The target is methionine aminopeptidase from Saccharolobus solfataricus, an enzyme that trims the initial methionine from new proteins. Its binding site is built mostly from strands and loops, and our binder is a 121-residue nanobody.

Target sequence: MTEDELNKLLLAGKIAAKARDEVSLDVKASAKVLDICEEVESIIIENKAFPSFPCNISINSEAAHYSPTINDEKRIPEGAVVKLDLGAHIDGFISDTAITISLDSRYQRLLDASKTALEAAITNFKAGLSIGEIGRVIEKVIRAQGYKPIRNLGGHLIRRYELHAGVFIPNVYERGLGVIQSDSVYAIEPFATDGGGEVVEGKSITIYSLKNPNIKGLSSRENELIDFIYTRFNYLPFSERWLKEFSTNVDELRNNIKNLVKKGALRGYPILIEIKKGVVSQFEHTVIVKGDSIIVSTKSL

Starting nanobody: QVQLVESGGGVVQPGRSLRLSCAASGFTFSYYDMGWYRQAPGKQRELVASISSSGGSTNYADSVKGRFTISRDNSKNTMYLQMNSLKPEDTAVYYCAAGRYYEWGLSFDYWGQGTQVTVSS

None of these binders has been made or tested, so structures and outcomes alike are computed. Numbering runs sequentially along each chain, not by an antibody scheme. Every replacement is in the binder, and each design is compared with the parent sequence, the best so far.

## Design 1: Positions 107 and 108

Q: If you try S107T+F108Y, what would you anticipate for binding?

A: A slight predicted improvement, making this the parent sequence. In CDR3, threonine rests against target H164, which serine only grazes. Neither ring at 108 holds a contact, though the two replacements aren't tested separately.

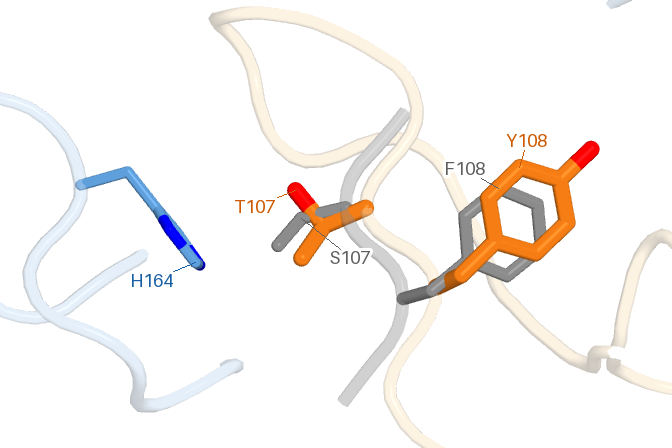
S107T+F108Y beside target H164, with old side chains gray, new ones orange and target residues blue. Only one of the repeated predictions is pictured each time, with dashes for its possible hydrogen bonds; the text goes by what most predictions agree on, which may be fewer bonds.

## Design 2: Positions 52 and 107

Q: Will the target be bound less tightly after S52T+T107S?

A: Yes, less tightly, by prediction. Threonine at 52, in CDR2, keeps the hydrogen bond to target E198, but binder S57 leaves target V200, and position 107 loses most of its contact with target H164.

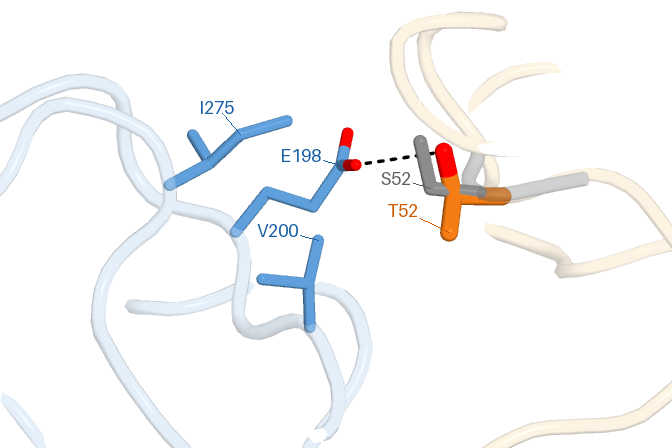
S52T with target E198, V200 and I275.

## Design 3: Positions 106 and 107

Q: Is L106V+T107S harmful or helpful to the complex?

A: Harmful, as modelled. Both side chains shrink, giving up a faint touch on target E201 and the packing against target H164, respectively.

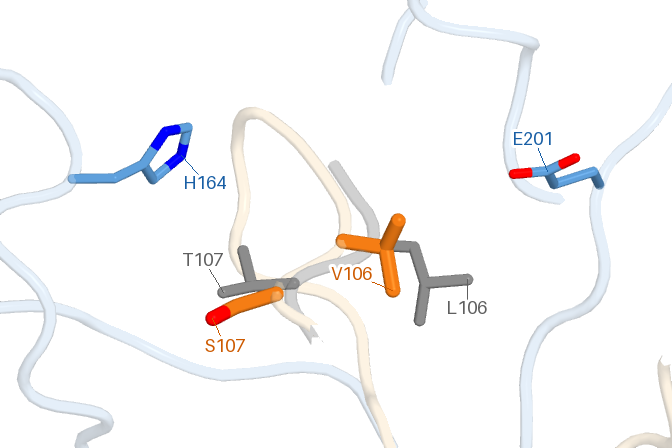
L106V+T107S with target H164 and E201.

## Design 4: Positions 56 and 107

Q: What would you expect from G56Y+T107S?

A: A large predicted decline. The CDR2 tyrosine leans on target I275, but position 107 loosens from target H164 and binder Y31 leaves target E174. The loop may need glycine's flexibility.

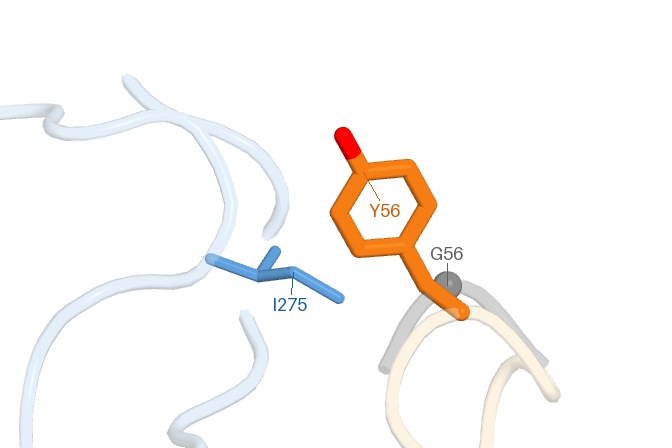
G56Y with target I275.

## Design 5: Position 107

Q: Does T107E loosen the hold on the target?

A: No, the predicted hold tightens, giving a new parent sequence. Glutamate trades packing on target H164 for a salt bridge with target R267, a plausible source of the gain. The backbones of binder L106 and E103 also add hydrogen bonds to target R267 and G154, respectively.

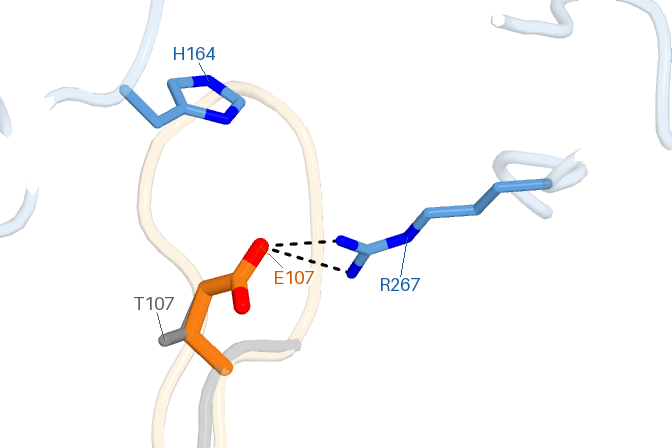
T107E with target H164 and R267.

## Design 6: Positions 30 and 107

Q: Does S30N+E107S help or harm the complex?

A: It is predicted to harm it. Position 30, in CDR1, bonds to target R151 through its backbone with either side chain, while serine at 107 forfeits the salt bridge.

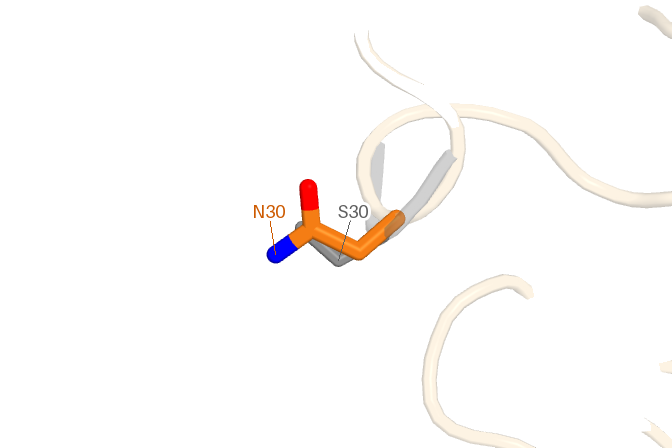
S30N, with no target residue near enough to draw.

## Design 7: Positions 59 and 107

Q: How do you think binding responds to N59Y+E107S?

A: With a computed decline. Neither residue at 59 settles against the target. The bridge to target R267 disappears, as does binder S53's backbone bond to target E198, and new hydrogen bonds elsewhere apparently don't compensate.

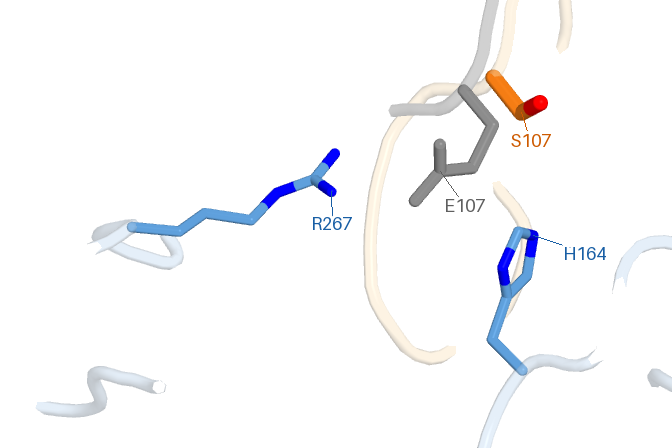
E107S with target H164 and R267.

## Design 8: Positions 102 and 107

Q: Is the target held less tightly with Y102F+E107S?

A: Yes, in the prediction. Without its hydroxyl, the CDR3 ring stays on target H164 and F168 but exchanges target G166 and V167 for H156. The salt bridge at 107 also goes, obscuring the hydroxyl's worth.

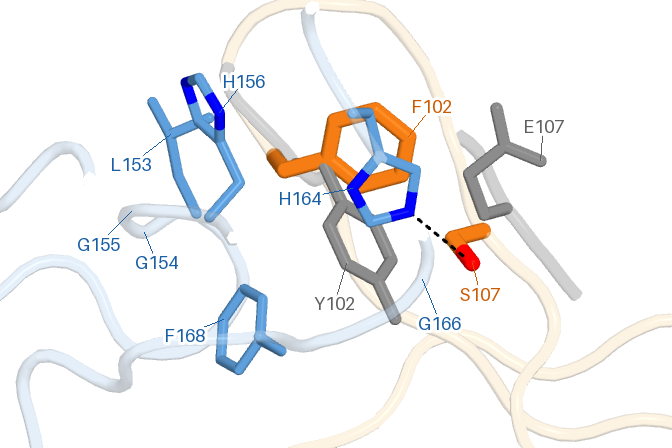
Y102F+E107S with target residues including H156, H164, G166 and F168.

## Design 9: Positions 30 and 107

Q: Is S30T+E107S helpful or harmful?

A: Harmful, as computed. Threonine preserves the backbone bond to target R151. The likelier cost lies at target R267, which loses both its salt bridge and its bond to binder L106.

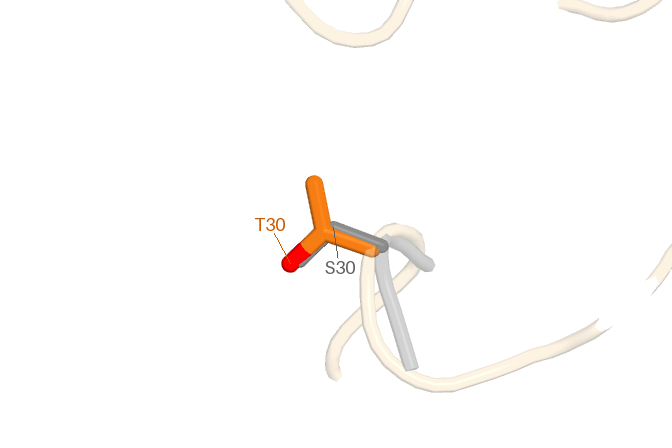
S30T, with no target residue close enough to show.

## Design 10: Positions 53, 103, 104 and 107

Q: What would you anticipate from S53G+E103K+W104F+E107T?

A: A predicted improvement, and all four enter the parent sequence. Glutamate at 103 sits among like charges, target D85, D96, E189 and E284, whereas lysine forms salt bridges with them. Phenylalanine occupies much the same hydrophobic pocket as tryptophan. The charge reversal probably outweighs the hydrogen bonds lost at 53 and the bridge lost at 107, but no design isolates it.

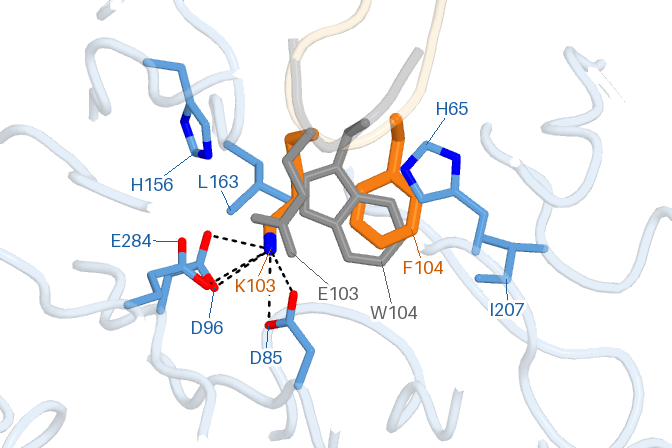
E103K+W104F with target residues including H65, D85, D96, I207 and E284.

## Design 11: Positions 50, 102 and 105

Q: Will binding weaken after S50R+Y102H+G105D?

A: No, it is predicted to stay about equal, so the parent sequence stands. Arginine and aspartate add salt bridges to target E201 and R267, respectively, and histidine hydrogen-bonds to target H164. Perhaps offsetting this, position 102 leaves target G166 and binder K103 loses its bridge to target E189.

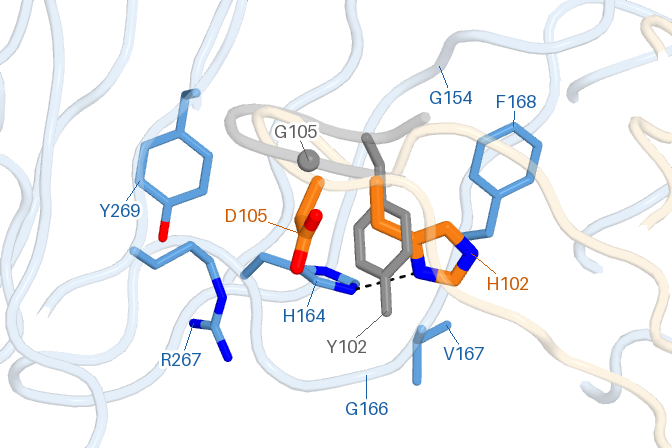
Y102H+G105D with target residues including H164, F168, R267 and Y269.

## Design 12: Positions 31, 52 and 100

Q: Does the complex gain or suffer from Y31W+S52R+R100V?

A: It suffers greatly in the prediction. The binder can't be placed reliably, so the new contacts are unknown. Much is disturbed at once: Y31's packing on target R151 and V172, S52's hydrogen bond to target E198, and R100's salt bridge with target E174.

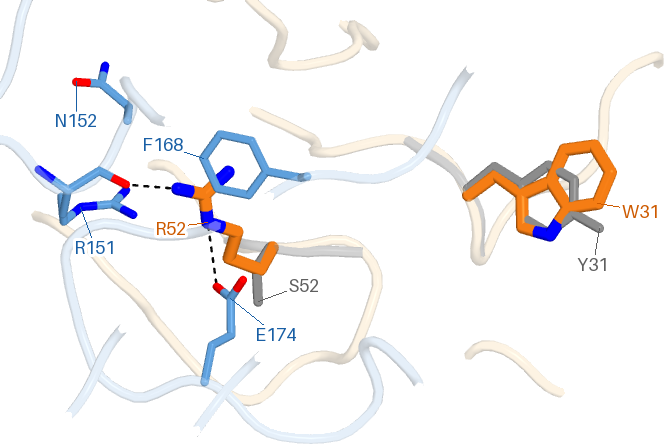
Y31W+S52R with target R151, N152, F168 and E174, the old binder overlaid on the new pose.

## Design 13: Positions 33 and 107

Q: What outcome would you guess for D33N+T107S?

A: Essentially no predicted change, and the parent sequence stays. Asparagine keeps aspartate's hydrogen bond to target N152, suggesting the charge is dispensable. Position 107 loses target H164 without an evident net cost.

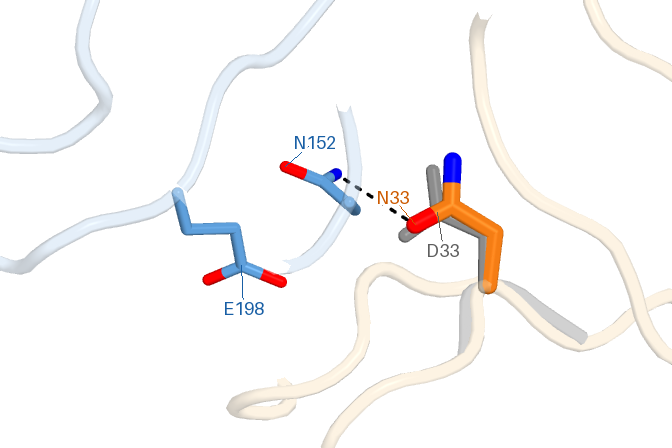
D33N with target N152 and E198.

## Design 14: Positions 50, 103 and 107

Q: Will the target be bound less tightly after S50R+K103G+T107Y?

A: No, more tightly as modelled, and this becomes the parent sequence. Arginine reaches target E201 for a salt bridge that serine cannot make, and tyrosine covers target R267 as well as H164. Glycine surrenders all of lysine's salt bridges, keeping only the backbone bond to target H65. Whether glycine helps or is carried by its companions is unresolved.

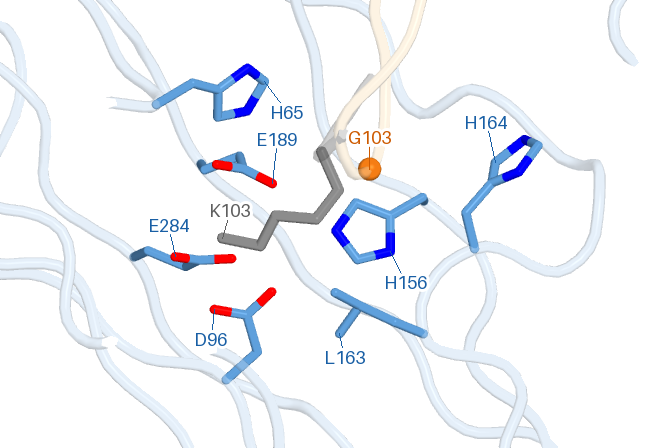
K103G with target residues including H65, D96, E189 and E284.

## Design 15: Positions 102, 108 and 110

Q: Is Y102E+Y108W+Y110H harmful or helpful?

A: Harmful, by prediction. Glutamate retains tyrosine's neighbours and adds hydrogen bonds to target H164, V167 and F168, but burying a charge may cost more than these repay. Positions 108 and 110 have little or no target contact either way, though they could matter indirectly.

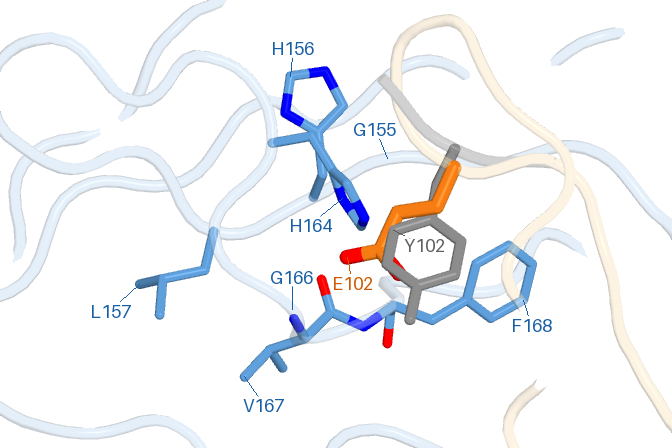
Y102E with target residues including H156, H164, V167 and F168.

## Design 16: Position 103

Q: If you try G103W, what happens to binding?

A: A steep predicted decline. Tryptophan adds packing on target F53, L163, I207, P237 and Y269, the pocket binder F104 already uses. Binder Y32 and S52 lose their hydrogen bonds to target E174 and E198, suggesting that crowding shifts the nanobody.

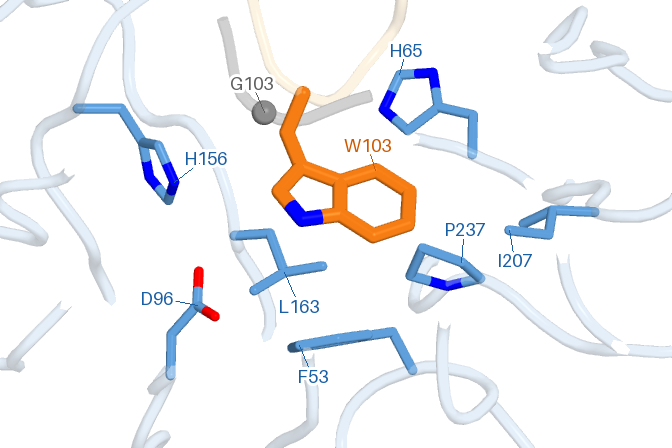
G103W with target residues including F53, H65, L163, I207 and P237.

## Design 17: Position 33

Q: Does D33S weaken the grip on the target?

A: Yes, the computed grip is weaker. Serine removes a like charge near target E198 but seems too short to keep the hydrogen bond to target N152. Binder S52, Y101 and Y102 also lose contacts.

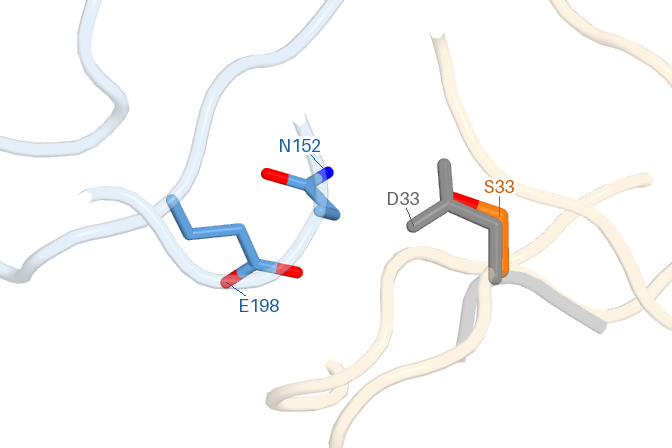
D33S with target N152 and E198.

## What this target wants

Design 14 is the best overall, with a confidently modelled interface and far better predicted binding than the start. It carries S50R+S53G+E103G+W104F+S107Y+F108Y.

Final nanobody: QVQLVESGGGVVQPGRSLRLSCAASGFTFSYYDMGWYRQAPGKQRELVARISGSGGSTNYADSVKGRFTISRDNSKNTMYLQMNSLKPEDTAVYYCAAGRYYGFGLYYDYWGQGTQVTVSS

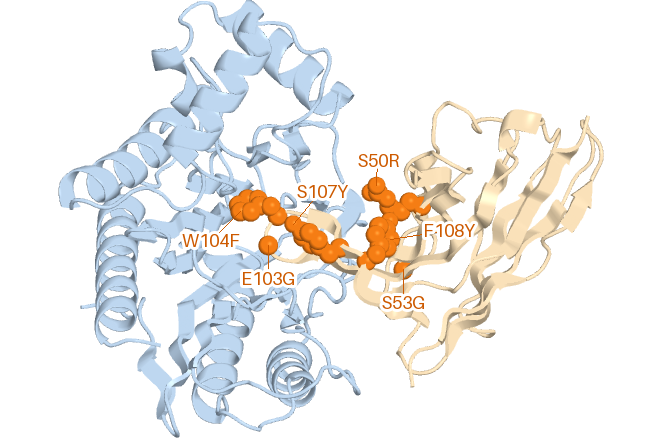
The final complex, with the target pale blue, the binder pale orange and side chains that differ from the start as orange spheres.

The predictions favor an aromatic CDR3. Binder Y101 pairs with the backbone of target N152 and G154, binder Y102 lies against target H164 and F168, and binder F104 fills the hydrophobic pocket. At 107, they favor reaching target R267, with glutamate's charge or, less certainly, tyrosine's ring.

Around this core, the favored binder has polar partners: R100 and Y32 for target E174, R50 for target E201, serines at 52 and 54 for target E198, and aspartate or asparagine at 33 for target N152. At 103, facing the target's acidic cluster, lysine and glycine both appear in improved designs, though always alongside other replacements.

The predictions argue most clearly against tryptophan at 103 and serine at 33. Combined replacements also cast doubt on glutamate at 102 or 103, tyrosine at 56, serine at 107, and the trio Y31W+S52R+R100V.